Designing a nanobody against an AsnC family regulator

This site on an AsnC family transcriptional regulator from Pseudomonadota mixes oily and polar side chains across helices, strands and loops. A binder must cover the oily surfaces while compensating polar groups for the water they lose.

Target sequence: MLDPAKVGAGLTVFARVWFKTQDAEVTLRFAEAVRRFPEVMECYLTTGECDAVLRIVTADLHSYWRFQADHLTRIPSVLSVKTDVPMETLKRSYELPVR

Starting nanobody: QVQLQESGGGLVQAGGSLRLSCTVSGRAFSNGIMGWFRQAAGKGREFVAAMILLTGKTYHTDSVKGRFTISKDSAKNTMYLQMNSLKPEDTAVYYCAHLDLGRPYTPDDPLYNWGQGTQVTVSS

The predicted pose of the binder on its target:
């Protein structure tokens, strides 16, 4: 079993996903599909330009593109996927702003 | 719309060096990924190296780490693969590949836009 640390730092990307149609059954099928992928760390339905945003973690860039091509775009509800690769993490916090 | 032209291939003896170039036209040298794949006779196309153009971060397959270096010249819209300490097993057709991060992809889109390839032959 490969240790992620032995293959270098992992790659985090954000995938923007558009659905073929905008109904609840499409959303349900997409959610069911993505739950089976350990590479998908977070998945949000969004109100903006795209229908969903996913945070995806893979070993490297090539592994991500294979995941996108072989799995993510193959989900029947998916029309298209656009990938955003973070240039740098400027801030990350897990503390809720309680004030 | 993206067009890729490789050059720099040829015949070289084991232990030698070559530098491959890939010149890109269209909107390619913006938000994208550029890489090199190779295909030996009778085998599938395999990943060699890639670069995320905006960050400059690079990735290499294990068999070429320390020997091959991927780089770019953004002013010339050109990516390079410097290949040192060449071995006969590096003999293959080398393909430049591009993926545009500025647009969405459908299931029908090819994974990469490909060049026509350049032959590298390493004699023992």

All structures and outcomes here are computed predictions about the interface, not measurements. Numbering is sequential along each chain, not an antibody scheme, and residues belong to the nanobody unless marked as the target's. The starting design is the current lead until another replaces it.

1. What does P104I/T106D do in CDR3, where the starting design's uncertain placement leaves contacts unknown? Predicted binding is weaker. The variant has no reliable placement either, so neither the lost proline rigidity nor the added charge can be singled out.

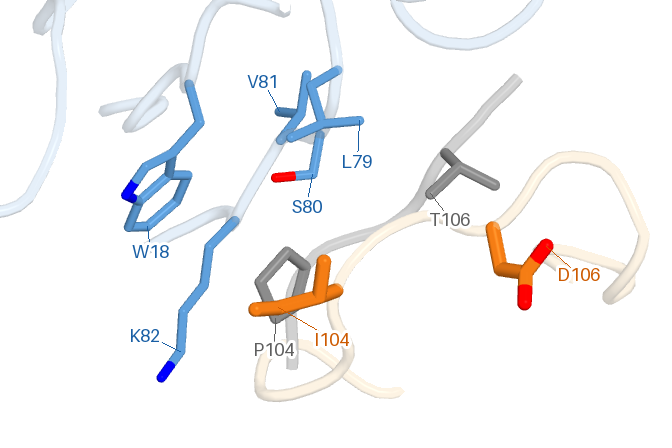
P104I/T106D near target W18, V81 and K82, with old side chains gray, new ones orange and target residues blue. Dashes in these pictures mark polar contacts in a single prediction; the text counts only contacts that most of the models share.

2. How does I52Y/L99F fare, making aliphatic residues with unknown contacts aromatic in CDR2 and CDR3? It is predicted to destabilize the complex. The rings may be too bulky, but no dependable model shows this.

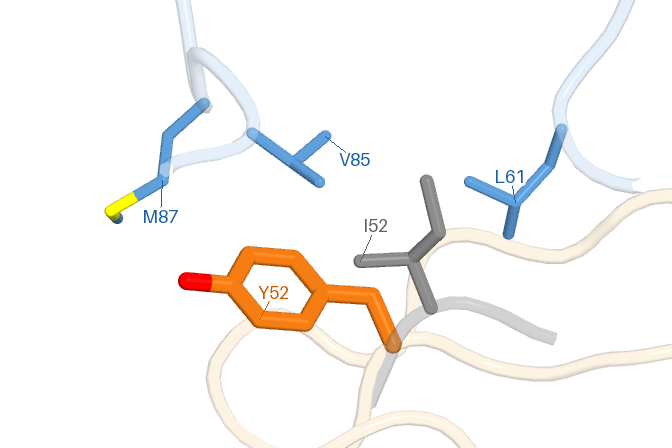
I52Y with target L61, V85 and M87.

3. What about R103L/Y105W, removing a charge and enlarging a ring at CDR3 positions with no known partners? Binding is expected to weaken. Placement stays uncertain, so contacts offer no explanation.

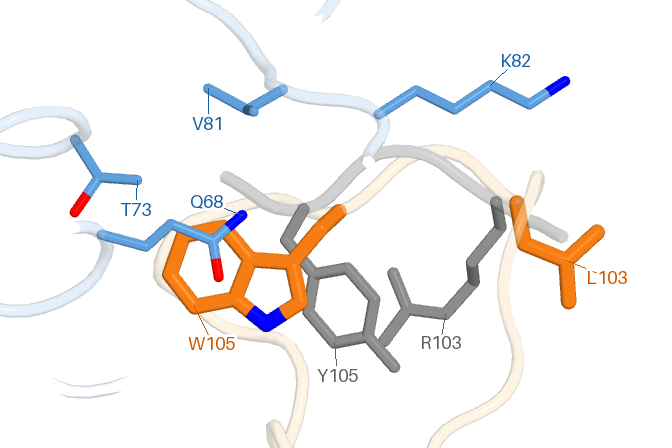
R103L/Y105W with target Q68, T73, V81 and K82.

4. What happens when L54G removes a CDR2 side chain whose contacts are also unknown? Predicted binding weakens. Glycine may loosen the loop, though the still unsettled model cannot confirm that.

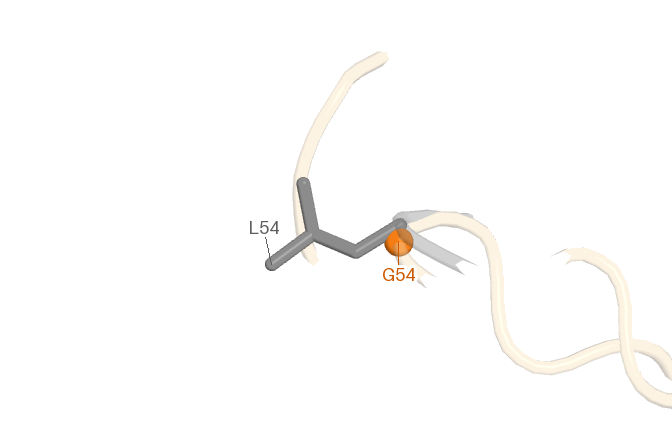
L54G, with no target residue close enough to draw.

5. How does P107H fare, replacing a CDR3 proline with no established contacts? It is predicted to stabilize the complex and becomes the current lead. The nanobody now takes a definite position, with H107 against target T73 and R74. Histidine's flat, polar ring plausibly suits these polar neighbors, and removing proline may also free the backbone.

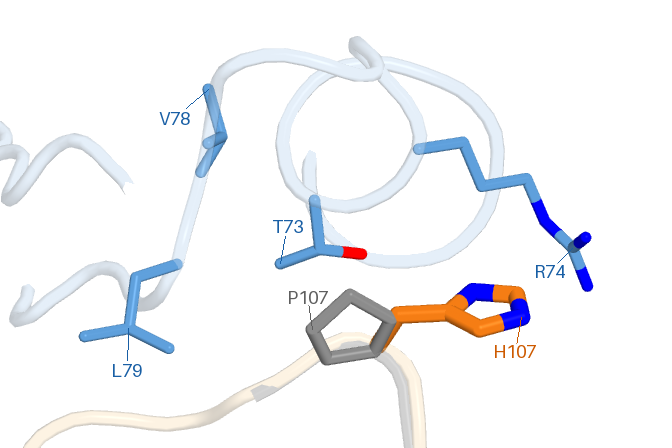
P107H with target T73, R74, V78 and L79.

6. What follows from Y59L/Y105S, when Y59 in CDR2 rests on target D60 and L61, and Y105 shares a backbone hydrogen bond with target V81? Predicted binding is far weaker. The nanobody can no longer be placed reliably. Serine may be too small to support the backbone pairing, but neither mutation is tested alone.

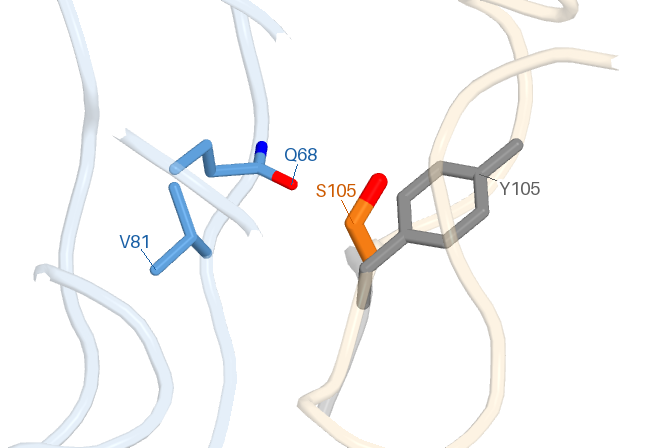
Y105S with target Q68 and V81.

7. What does Y105W do alone, at the residue paired with target V81? It is predicted to destabilize the complex greatly. No trustworthy contacts remain, suggesting that this version of the interface cannot accommodate the larger ring.

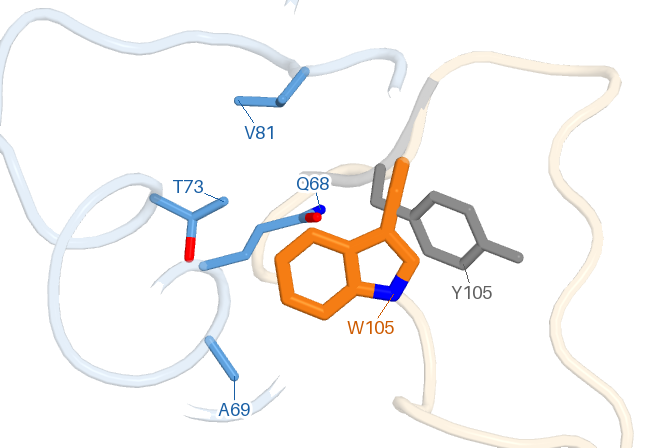
Y105W with target Q68, A69, T73 and V81.

8. What if H107L replaces the histidine lying against target T73 and R74? Predicted binding weakens sharply. Placement becomes uncertain again, which suggests that histidine supplies something beyond the absence of proline, perhaps its shape or polarity.

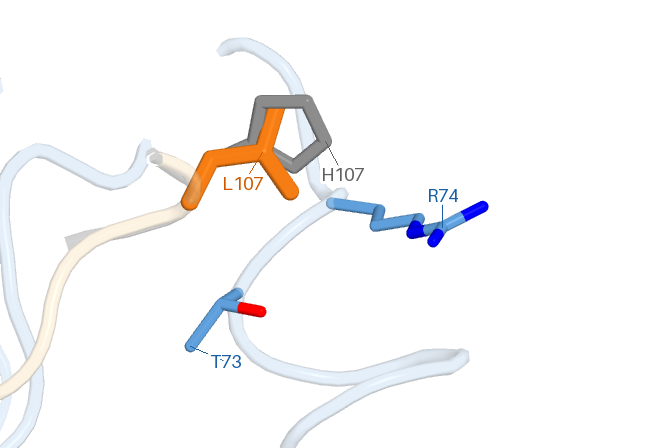
H107L with target T73 and R74.

9. How does L54F/L101F fare, when L54 only grazes target M87 and L101 in CDR3 sits on target T83 and V85? The complex is predicted to be much less stable. Its arrangement is unresolved. Crowding at the more closely engaged position 101 is plausible, although either ring could be responsible.

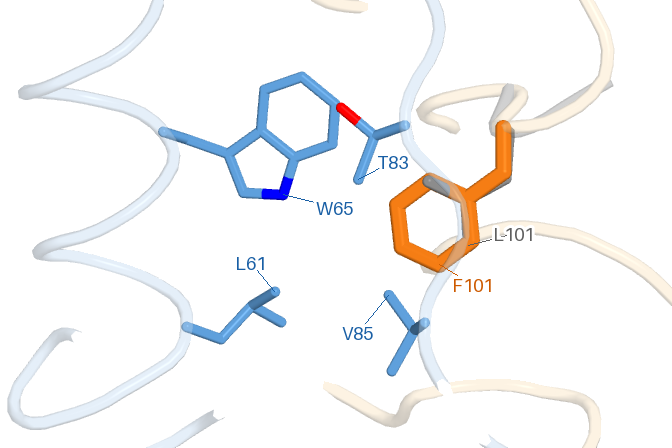
L101F with target L61, W65, T83 and V85.

10. What does Y112I do to a CDR3 residue that just brushes target W65? Binding is expected to be far weaker. The model loses its defined placement, which so light a contact does not explain. Isoleucine's branching next to the backbone might disturb the loop.

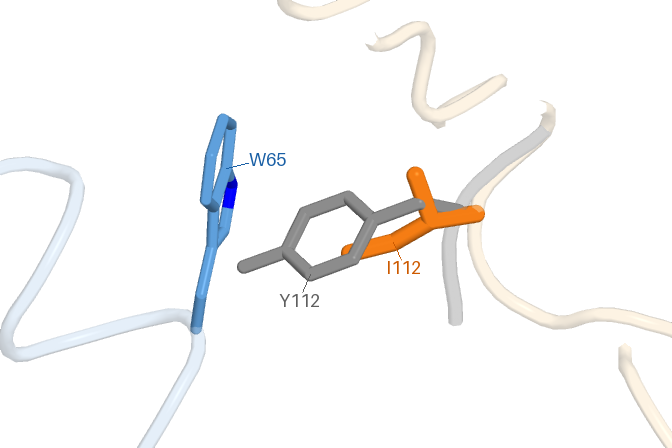
Y112I laid onto the earlier design's pose, with target W65.

11. What comes of R103K/H107P, when R103 skims target V81 and K82, and H107 leans on target T73 and R74? The pair is predicted to destabilize the complex severely. Placement is uncertain, as in every earlier design with P107, making the restored proline the likelier cause.

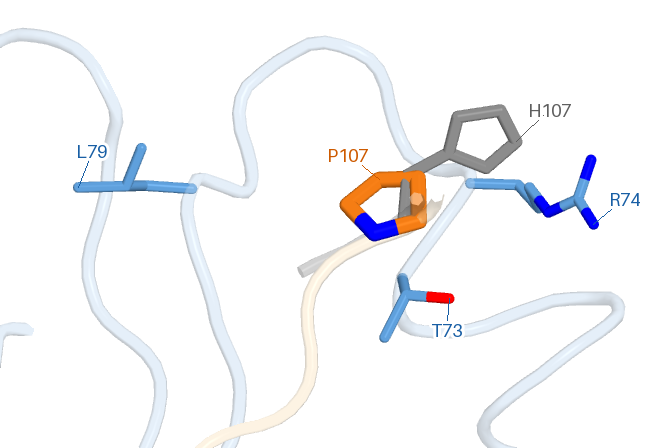
H107P with target T73, R74 and L79.

12. What happens when Y59N puts a small amide in place of the ring on target D60 and L61? Predicted binding is essentially unchanged, and the current lead stays. N59 touches the same residues, so the ring appears dispensable.

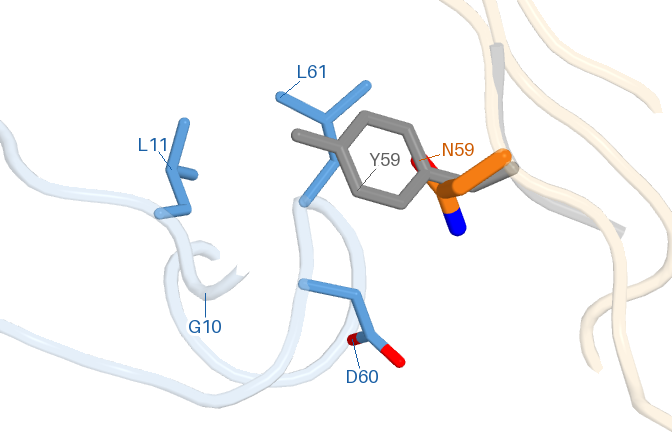
Y59N with target G10, L11, D60 and L61.

13. And Y59N/L99Q, which repeats that mutation while replacing a leucine resting on target W65? Predicted binding is stronger, and both mutations enter the current lead. Q99 stays against target W65 and hydrogen bonds to it and to target Q68, while N59 bonds to the target's H62 backbone. Elsewhere, A50 meets target L61, A97 meets target W65, and L101 gains a backbone hydrogen bond to target K82. Since Y59N alone is neutral, L99Q probably drives the gain, perhaps with help from N59, by satisfying polar groups on the target helix.

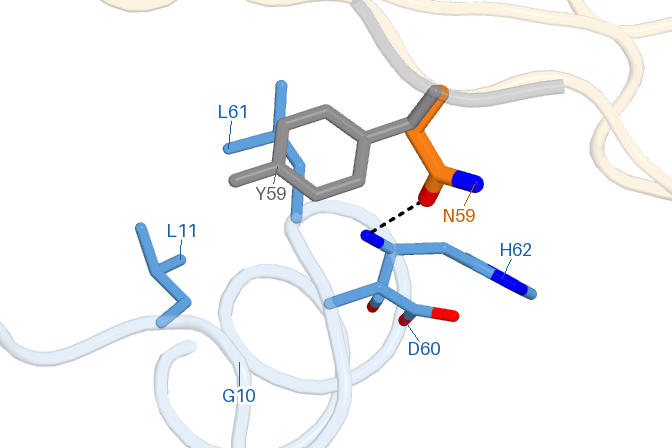
Y59N with target D60, L61 and H62.

14. What does L101E/H107Q do, when L101 engages target K82 and T83, and H107 touches target T73 and R74, now bonding to the former's backbone? Predicted binding becomes much weaker. No reliable arrangement emerges. Burying glutamate's charge or losing histidine's ring could each be costly.

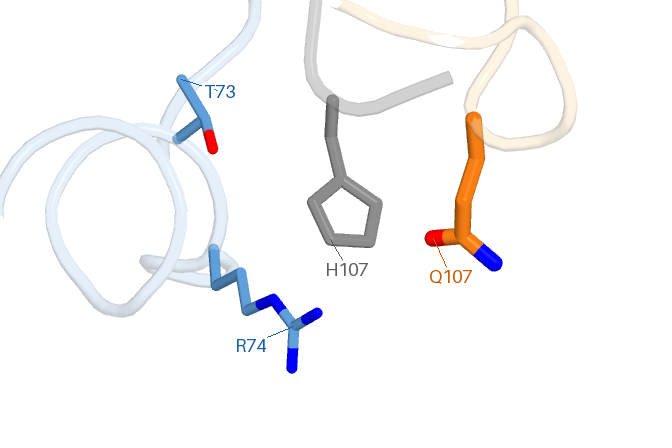
H107Q laid onto the earlier design's pose, with target T73 and R74.

15. How does R103K fare alone, given arginine's faint contact with target V81 and K82? Predicted stability is about the same, and the mutation is not kept. Lysine just reaches target K82, suggesting that either positive side chain serves at this peripheral position.

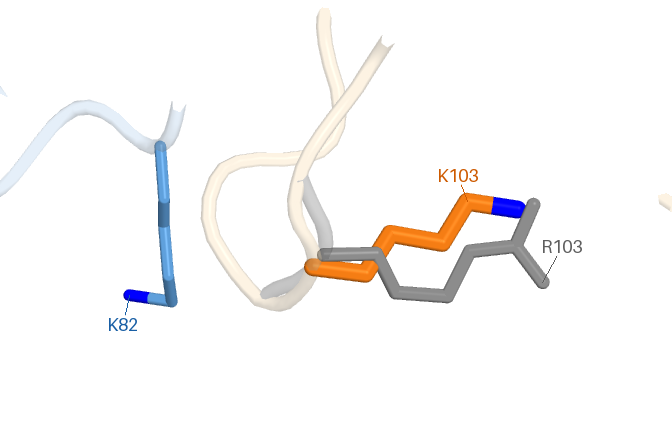
R103K with target K82.

16. What about P104M/Y112K, when P104 lies on target W18 and K82, and Y112 now touches target W65 and A69, bonding to the former's backbone? It is predicted to destabilize the complex greatly. K112 finds no lasting partner, and M104 takes over from Y105 in pairing with target V81. R103 shifts to target W18 and S80 and Y105 to target L79, while I33 in CDR1 leaves target L61 and L101 loses its hydrogen bond. The loop seems to slip along the target strand, though either mutation could cause this.

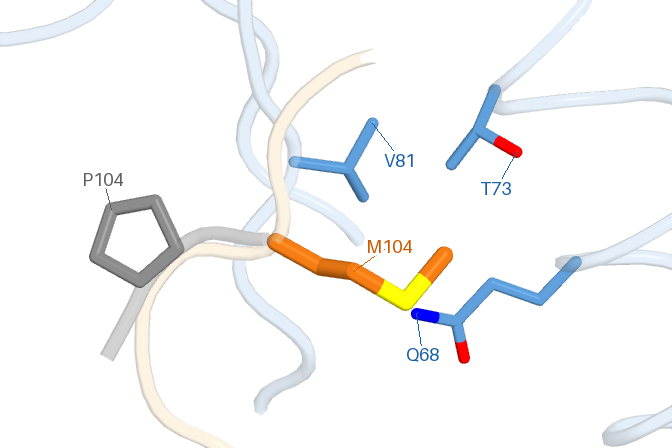
P104M with target Q68, T73 and V81, the old binder laid onto the new pose.

17. What follows from A97N/P104A in CDR3, with A97 against target W65 and P104 against target W18 and K82? Predicted binding is weaker. N97 retains its partner and framework F37 gains target H62, but A104 loses target W18, and N59, L101 and H107 each lose a hydrogen bond. Proline may both cover the tryptophan and brace the loop, although its effect is not isolated.

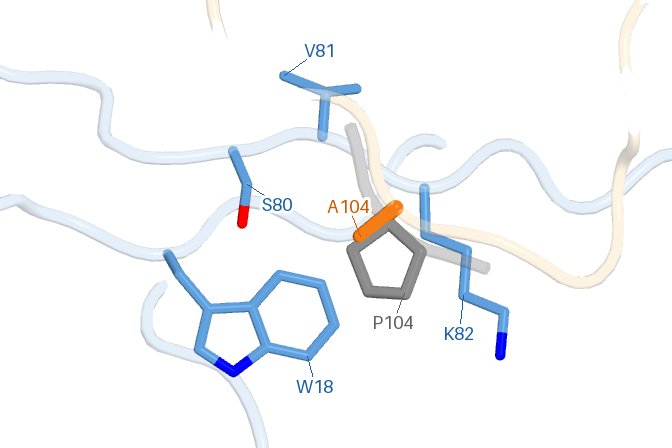
P104A with target W18, S80, V81 and K82.

18. What does Y112L do, replacing the tyrosine that touches target W65 and A69 and bonds to the helix backbone? Predicted binding is far stronger, making this the current lead. L112 keeps only its nonpolar contact with target W65, while A50 also reaches that tryptophan and N59 adds a bond to the target's L61 backbone. Leucine may let the nanobody seat more closely. Shape probably matters too, since isoleucine fares poorly here, albeit in an earlier design.

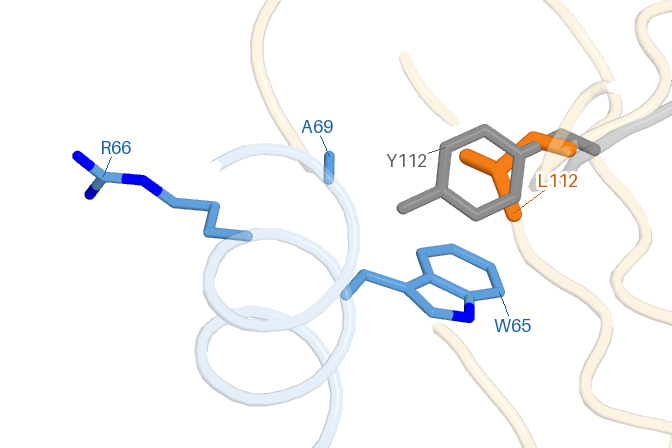
Y112L with target W65, R66 and A69.

19. How does N59Q/Y105W fare, when N59 touches target D60 and bonds to the target's L61 and H62 backbone, and Y105 bonds to target Q68 and V81 while touching target T73? The pair is predicted to stabilize the complex and is kept. Q59 retains both backbone bonds and adds one to target D60, plausibly through its longer reach. W105 loses target Q68, keeps its other partners and adds a backbone hydrogen bond to target S80. K57 gains target L11, T106 leaves target S80, and H107 loses bonds to the target's T73 and I75 backbone. Because Y105W alone is harmful earlier, either the altered interface now accommodates it or Q59 outweighs its cost.

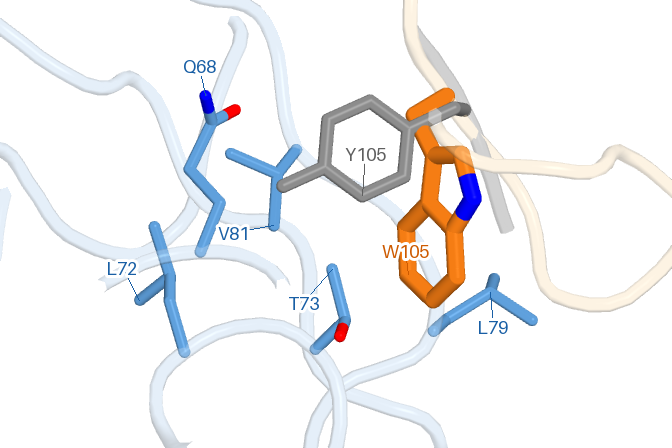
Y105W with target Q68, T73, L79 and V81.

The best design overall carries Y59Q/L99Q/Y105W/P107H/Y112L, with a confidently modelled interface and far stronger predicted binding than the start.

Final sequence: QVQLQESGGGLVQAGGSLRLSCTVSGRAFSNGIMGWFRQAAGKGREFVAAMILLTGKTQHTDSVKGRFTISKDSAKNTMYLQMNSLKPEDTAVYYCAHQDLGRPWTHDDPLLNWGQGTQVTVSS

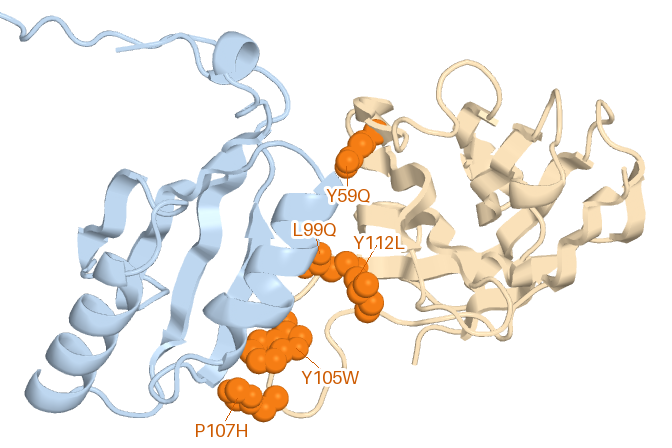
The final complex, with the target pale blue, the binder pale orange and side chains that differ from the start as orange spheres.

What does this target want from a binder? The predictions favor nonpolar cover for target L61, H62 and W65, supplied by I33, F37, F47, A50, I52 and L112, with leucine at 112 bringing a particularly large gain. Beside that patch they favor amides: Q59 for target D60 and the adjoining backbone, and Q99 for target W65 and Q68.

Along the target strand, they favor leucine at 101, proline at 104 and an aromatic residue at 105 whose backbone pairs with target V81, with tryptophan's suitability depending on the surrounding design. Histidine is preferred at 107, where it finally bonds to the target's V78 backbone and rests on target L79.

The predictions argue against leucine or proline at 107 and isoleucine at 112. More tentatively, because these mutations come in pairs, they discourage charge at 101 or 112, a ring at 101, serine at 105 and replacing P104.